Engineer: The target is an archaeal transcriptional regulator of the ArsR family, and the binder is a nanobody, numbered sequentially along its chain.

Target: MSIEIDDDIIRKISELFLHSDAIKLLIALYGKEMALVSVAEEIAGKYAISILVKLKLARLYKVNRTIVIALTDKGRNISRAVWEIYSMWKGVKHATQAT

Starting binder: QVQLQESGGGLVQAGGSLTLSCAVSGLTSTILGMGWFRQAPGKEREFVAAIGRIVDVTYYTDSVKGRFTISRDNAKNTVFLQMNSLKPEDTAVYYCAAIEKLDPDRVTDESAYNYWGQGTQVTVSS

Backbone model:
């Protein structure tokens, strides 16, 4: 099976990974039903929130008197992938015997 | 409980520019996004542009990208649509709309918008 590579999708991936604050926010939101926008701002800043909404990875809505952020279905899947990448770099401990 | 009033429509020559304004009043704290839609004679109303109220995110339909700019002044509860390089096919009634939930999967869907203005006519002559 061959895979056709869509340049628009590659551009979106590149845009996401240019913003470490957006990556941090994705990881922070992974596995959560929702989070306060004020908390998301404290973690990663308002610009990261706007990146996730722009890329259709998150949505905003009011609950009572507060504004919350929640991942879209696409955002949940991408946050899982980003978390897995983060985990691979963090969790790889290689005991060097000798070279 | 939210009222929207468009202004700034009119007659303009092709290649010209026009700025639409939308004043928002009432219970504005419920609004997380604003949009512009347009309806040409005999056609269905179509999405033009949208902007988030608390975050700087914008959306445009392809036919207006690079020519139209949506912006906001939250202190004045006003949203603007700057229209440059106007073409005869931009002729339509332009409607301001407000949405309570900023969902990027629904931002182009007119049924997601909770409040609507009365519309302002834009006519672009050749």
């Amino acid at each position: 099976m061959s895979i056709e590579i869509d340049d628009d999708i590659i551009r979106k991936i590149s845009e996401l990974f240019l913003h470490s604050d957006a990556i941090k926010l994705l990881i922070a939101l992974y596995g959560k039903e929702m989070a306060l926008v004020s908390v998301a701002e404290e973690i990663a800043g308002k610009y990261a929130i706007s990146i996730l909404v722009k890329l259709k990875l998150a949505r905003l809505y009011k609950v009572n008197r507060t504004i919350v952020i929640a991942l879209t279905d696409k955002g949940r899947n991408i946050s899982r992938a980003v978390w897995e990448i983060y985990s691979m770099w963090k969790g790889v401990k290689h005991a060097t015997q000798a070279t | 409980q939210v009222q929207l009033q468009e202004s700034g429509g009119g007659l303009v020559q092709a290649g010209g520019s026009l700025t639409l304004s939308c004043a928002v009043s009432g219970l504005t704290s419920t609004i997380l996004g604003m949009g512009w839609f347009r309806q040409a004679p005999g056609k269905e109303r179509e999405f033009v542009a949208a902007i988030g109220r608390i975050v700087d995110v914008t959306y445009y339909t392809d036919s207006v990208k690079g020519r139209f700019t949506i912006s906001r002044d939250n202190a004045k509860n006003t949203v603007f649509l700057q229209m440059n390089s106007l073409k005869p096919e931009d002729t339509a009634v332009y409607y301001c709309a407000a949405i309570e939930k900023l969902d990027p999967d629904r931002v182009t869907d007119e049924s997601a918008y909770n409040y609507w203005g009365q519309g302002t006519q834009v006519t672009v002559s050749s």

Where do they meet?

Analyst: On target helix residues such as I49, S50 and V53, and neighbouring strands carrying R59, L60, Y61, K62 and I67. The site mixes hydrophobic and positively charged side chains. Every structure and effect here is computed by structure prediction, and none is measured.

Engineer: Is it true that V55Y + K101M in the binder would leave binding unaffected?

Analyst: No, predicted binding rises sharply. In CDR2, Y55 keeps valine's contacts with target I49, S50 and L60, adds K46, and hydrogen-bonds to E41. In CDR3, M101 still touches target Y61 but no longer puts a positive charge beside R59. Either could explain the gain, which comes despite binder I54 losing its backbone hydrogen bond to target K46. Both carry forward.

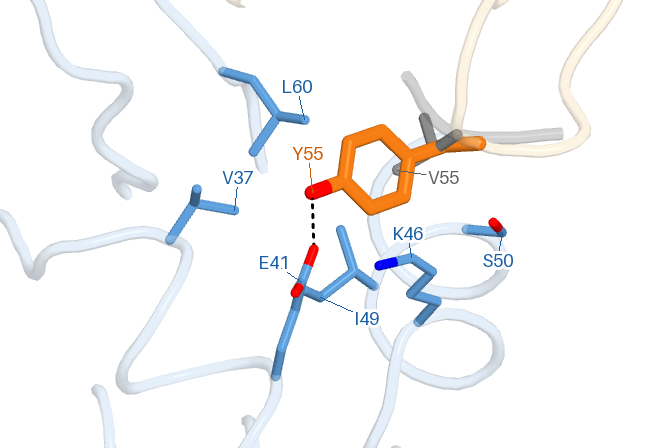
V55Y near target E41, K46, I49, S50 and L60, with the old side chain gray, the new orange and the target blue. Throughout, dashed lines are the polar contacts of just the one model drawn; the description keeps to bonds found in a majority of the models.

Engineer: Rank Y55V + L102R against the best design so far.

Analyst: The best design so far is predicted to bind far more strongly; the variant has no reliable placement. Valine cannot hydrogen-bond to target E41. CDR3's L102 lies against target L60, their backbones hydrogen-bonded, and arginine would bring charge to that hydrophobic spot.

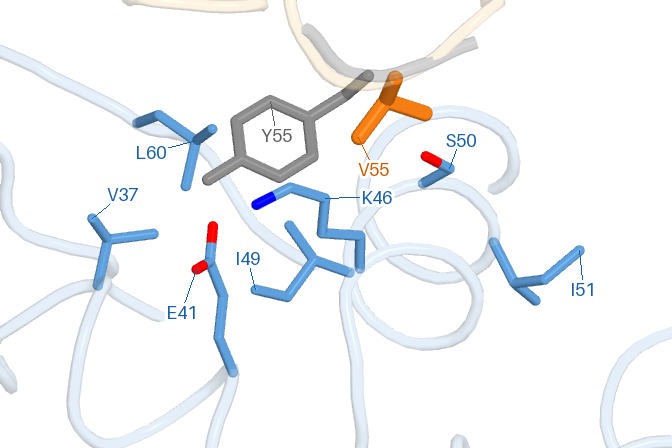
Y55V, overlaid on the earlier pose, near target E41, K46 and I49.

Engineer: What's the likely effect of D56L + L102W?

Analyst: Likely a large loss in binding, with no dependable pose. CDR2's D56 hydrogen-bonds to target S50 through its backbone, which leucine could also do, so that contact offers little explanation. Tryptophan may be too bulky beside target L60.

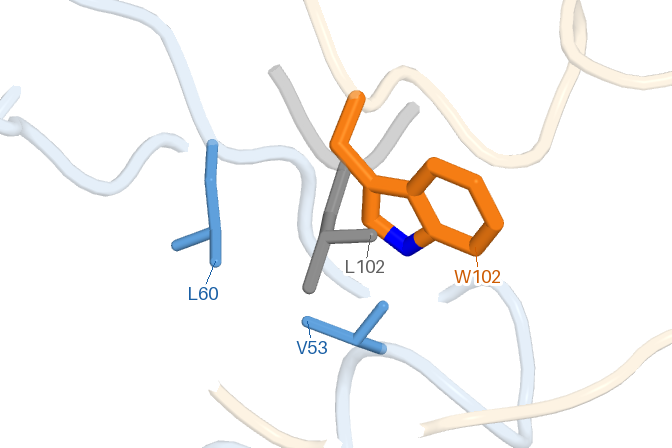
L102W beside target V53 and L60.

Engineer: Assess whether D56Y + P104Y damages binding.

Analyst: It does; predicted binding suffers badly, and the docking becomes uncertain. CDR3's P104 rests against target K56, while D56 meets target S50. Large rings may crowd these places, and losing aspartate removes negative charge facing a positive site.

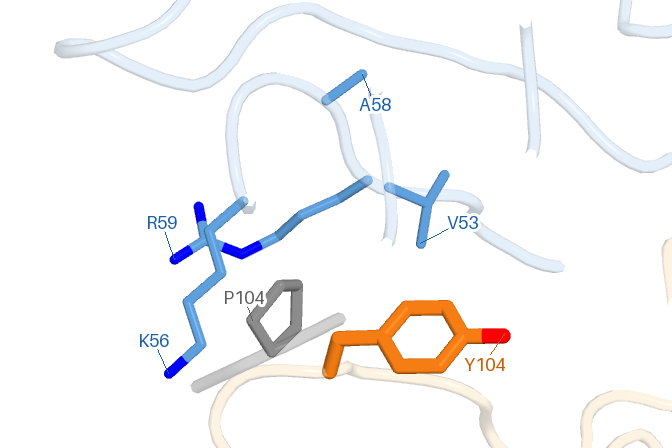
P104Y near target K56, A58 and R59.

Engineer: Would L32Y + L102F leave binding unaffected?

Analyst: No, predicted binding drops steeply, leaving no trustworthy pose. CDR1's L32 touches target L60 and I67, and L102 also meets L60. Flat, rigid rings may fit this patch less well than branched leucines.

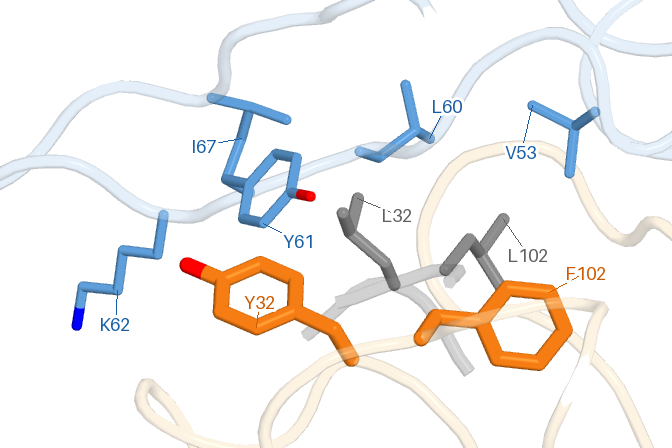
L32Y and L102F around target L60, Y61 and I67.

Engineer: How does L32G + P104T rank against the best design so far?

Analyst: Far lower in predicted binding, with its placement unresolved. Glycine removes the side chain covering target L60 and I67, while threonine puts a polar, branched group where proline meets target K56. Either could be responsible.

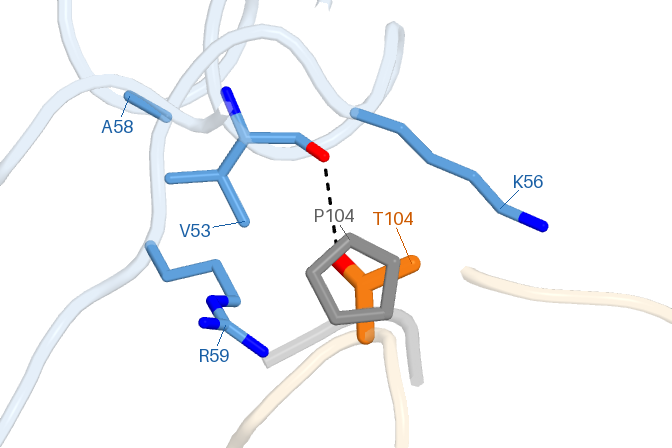
P104T near target K56, A58 and R59.

Engineer: What should we expect from T30V + D56P?

Analyst: A large predicted loss, and no clear binding mode. CDR1's T30 touches target K62 and I67; valine keeps its shape but lacks the hydroxyl. Proline restricts the backbone and removes its amide hydrogen, which might disrupt D56's bond to target S50.

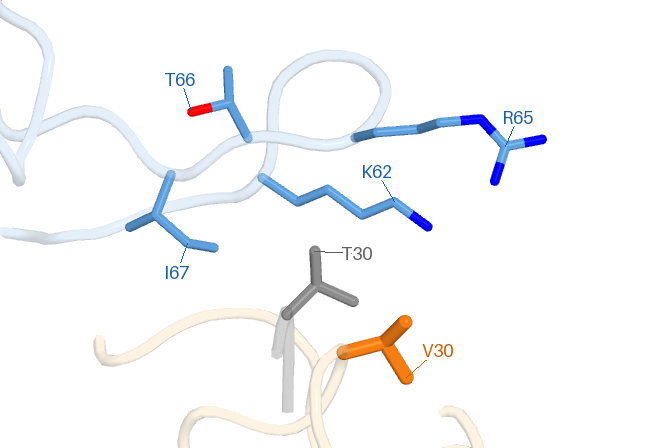
T30V, overlaid on the earlier pose, near target K62, R65 and I67.

Engineer: Does V57L + L102F damage binding?

Analyst: It does, severely in the prediction, which cannot settle on a pose. CDR2's V57 sits against target S50, V53 and K54, where leucine may be too long. L102F appears in another losing pair, so V57L could be harmless alone.

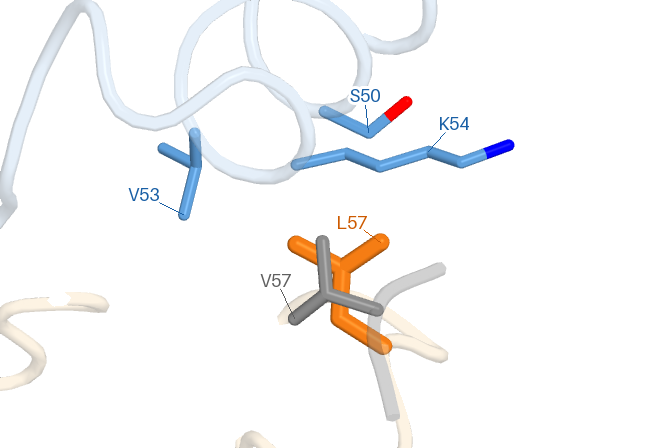
V57L beside target S50, V53 and K54.

Engineer: Is it true that Y55M + D103W would make no difference?

Analyst: No, predicted binding falls heavily, and the pose is doubtful. Methionine is hydrophobic but lacks the hydroxyl for target E41. CDR3's D103 lies against target R59, and tryptophan gives up that complementary charge while adding bulk.

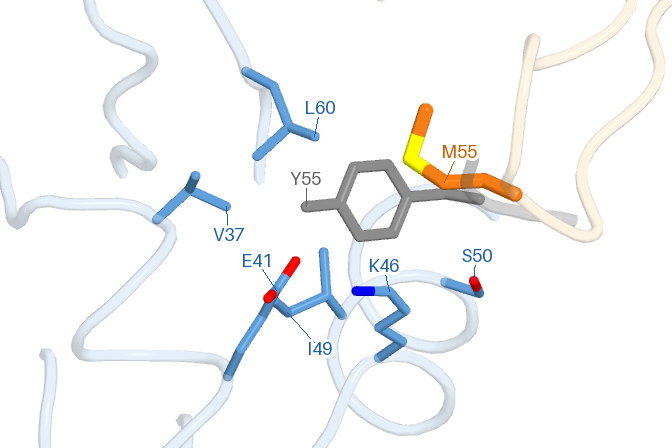
Y55M, overlaid on the earlier pose, near target E41, K46 and I49.

Engineer: Rank I54F + P104A against the best design so far.

Analyst: The variant appears stronger in the prediction. In CDR2, F54 only grazes target K46, which isoleucine rested against. A104 keeps proline's contact with target K56, and neighbouring binder D105 gains a salt bridge to that lysine. Alanine may let the loop adjust, though neither mutation is isolated. Both carry forward.

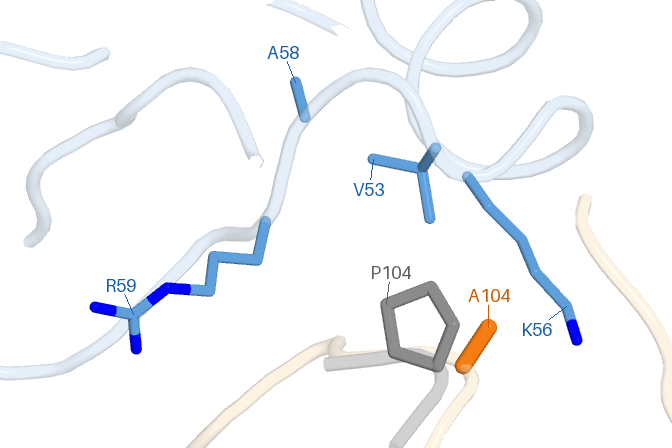
P104A near target K56, A58 and R59.

Engineer: What's the likely effect of L32Y + A104M?

Analyst: Likely a large loss in binding, with no credible placement. Tyrosine again replaces the leucine against target L60 and I67. Methionine is much longer than alanine and might crowd target K56, disturbing its salt bridge with binder D105.

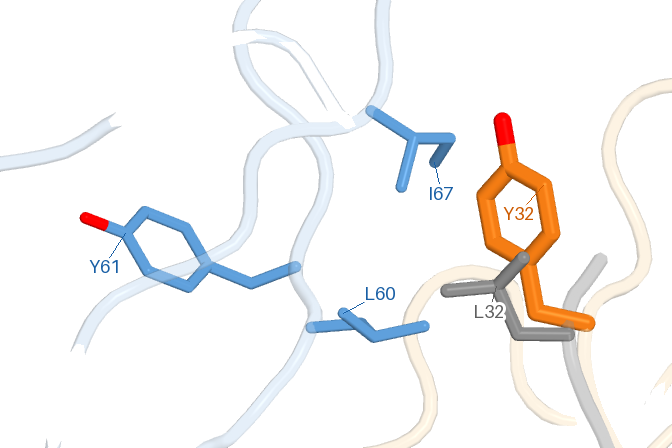
L32Y, overlaid on the earlier pose, near target L60, Y61 and I67.

Engineer: Assess whether T30E + L32M harms binding.

Analyst: It does; predicted binding suffers greatly, although the pose holds. E30 forms a salt bridge with target K62 but loses threonine's contacts with R65 and I67. M32 still touches target L60 and I67, and binder L102 picks up target V53. These contacts don't readily explain so large a drop, but a new salt bridge evidently guarantees nothing.

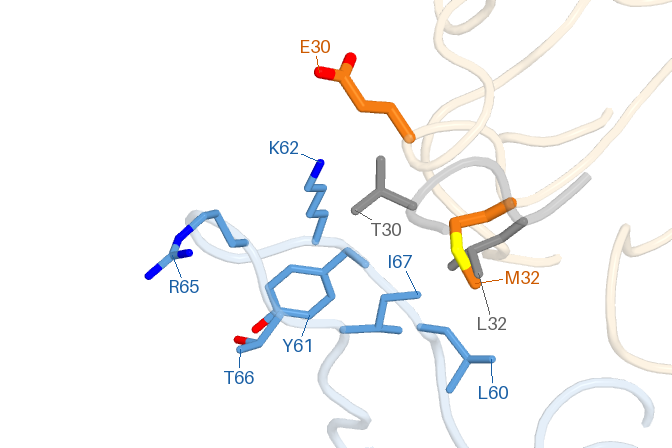
T30E and L32M around target L60, K62, R65 and I67.

Engineer: Would binding stay the same with Y55V + M101K?

Analyst: No, predicted binding plunges, and the pose becomes unreliable. This reverses the first round, removing the hydrogen bond to target E41 and returning lysine to the position near target R59. It supports that pair's value without separating its members.

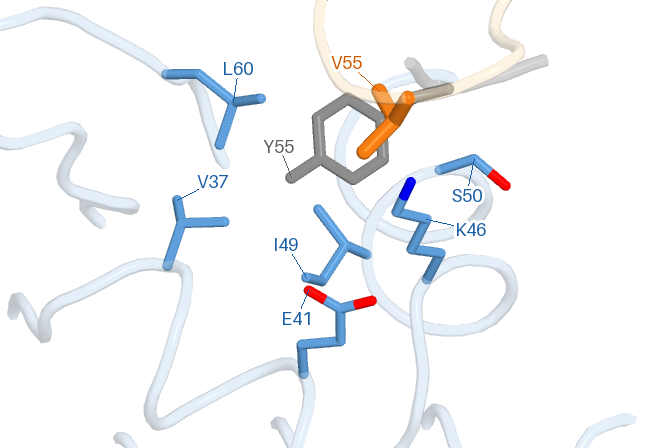
Y55V near target E41, K46, I49 and L60.

Engineer: Which binds more strongly, Y55W + L102S or the best design so far?

Analyst: The best design so far, by a wide predicted margin; the variant finds no convincing pose. Tryptophan is aromatic, but its different shape may miss target E41. Serine could keep the backbone bond to target L60, yet offers little hydrophobic surface.

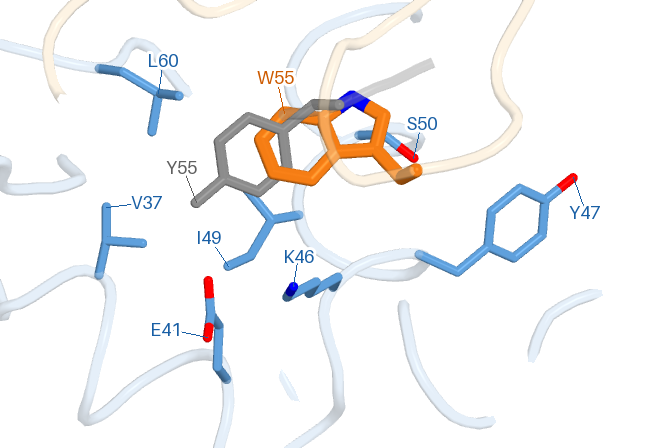
Y55W near target E41, K46, I49 and L60.

Engineer: What is S29I + Y55R likely to do?

Analyst: Likely weaken binding greatly, leaving the placement uncertain. CDR1's S29 only brushes target R65 and I67, which says little about isoleucine there. Arginine could in principle pair with target E41, but would put positive charge near K46 and lose the ring against I49 and L60.

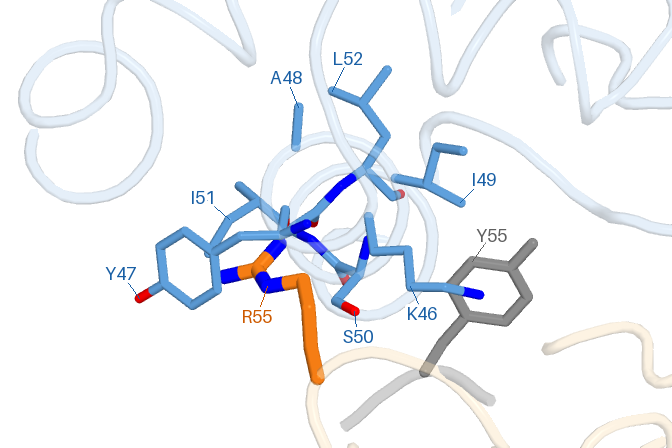
Y55R, overlaid on the earlier pose, near target K46, I49 and S50.

Engineer: Does F54W + D103I hurt binding?

Analyst: It does; predicted binding is far weaker, with no firm pose. F54 hardly meets target K46, so its contacts reveal little about tryptophan. Isoleucine removes the negative charge beside target R59, a plausible cost.

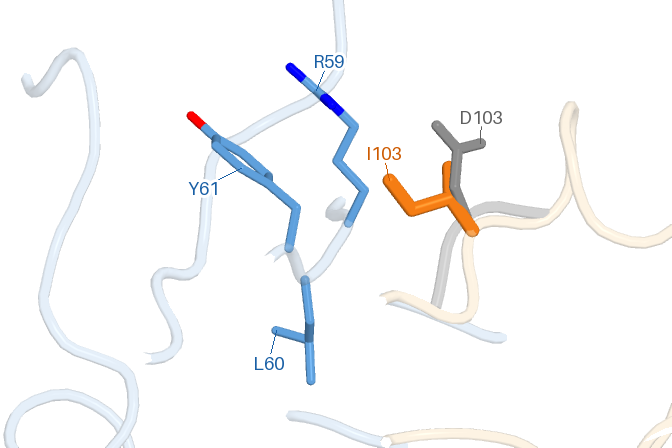
D103I, overlaid on the earlier pose, near target R59, L60 and Y61.

Engineer: Is it true that Y55P + D103E would leave binding unaffected?

Analyst: No, predicted binding drops sharply, and no pose is secure. Proline removes the ring and hydroxyl reaching target I49 and E41, and may bend CDR2. Glutamate keeps the charge near target R59 with extra length; its own effect is unknown.

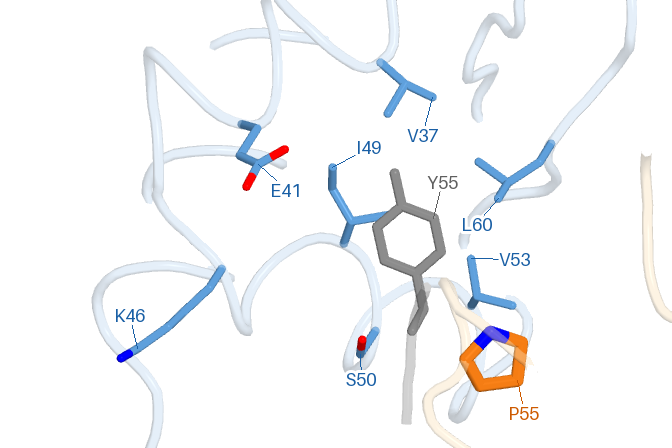
Y55P near target E41, K46, I49 and L60.

Engineer: Which design is best overall?

Analyst: The one carrying I54F + V55Y + K101M + P104A. It has a confidently modelled interface and is predicted to bind far better than the start.

Final binder: QVQLQESGGGLVQAGGSLTLSCAVSGLTSTILGMGWFRQAPGKEREFVAAIGRFYDVTYYTDSVKGRFTISRDNAKNTVFLQMNSLKPEDTAVYYCAAIEMLDADRVTDESAYNYWGQGTQVTVSS

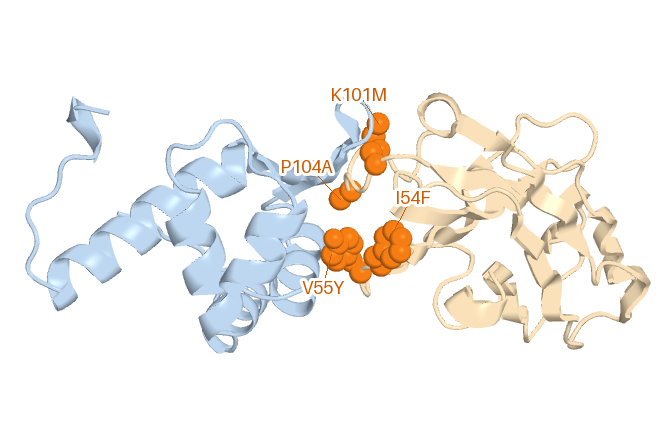
The final complex, target pale blue and binder pale orange, with side chains changed from the start as orange spheres.

Engineer: What does this target want from a binder?

Analyst: The predictions favor hydrophobic cover around target L60, with complementary polar groups nearby. Binder L32 and L102 supply that cover, L102 adding a backbone hydrogen bond. Tyrosine at binder position 55 reaches target I49 and L60 while hydrogen-bonding to E41. Compact T30 meets target K62, R65 and I67, while D56 and V57 hold the helix around target S50.

In CDR3, they favor uncharged M101 against target Y61, small A104 against K56, and acidic residues facing the positive charges: binder E100 with target K62, D103 beside R59, and D105 with K56.

They argue against replacing binder Y55 or L102, putting rings or glycine at 32, adding bulk at 104, or placing positive charge near target R59. Because mutations come in pairs throughout, these preferences for individual positions remain inferences.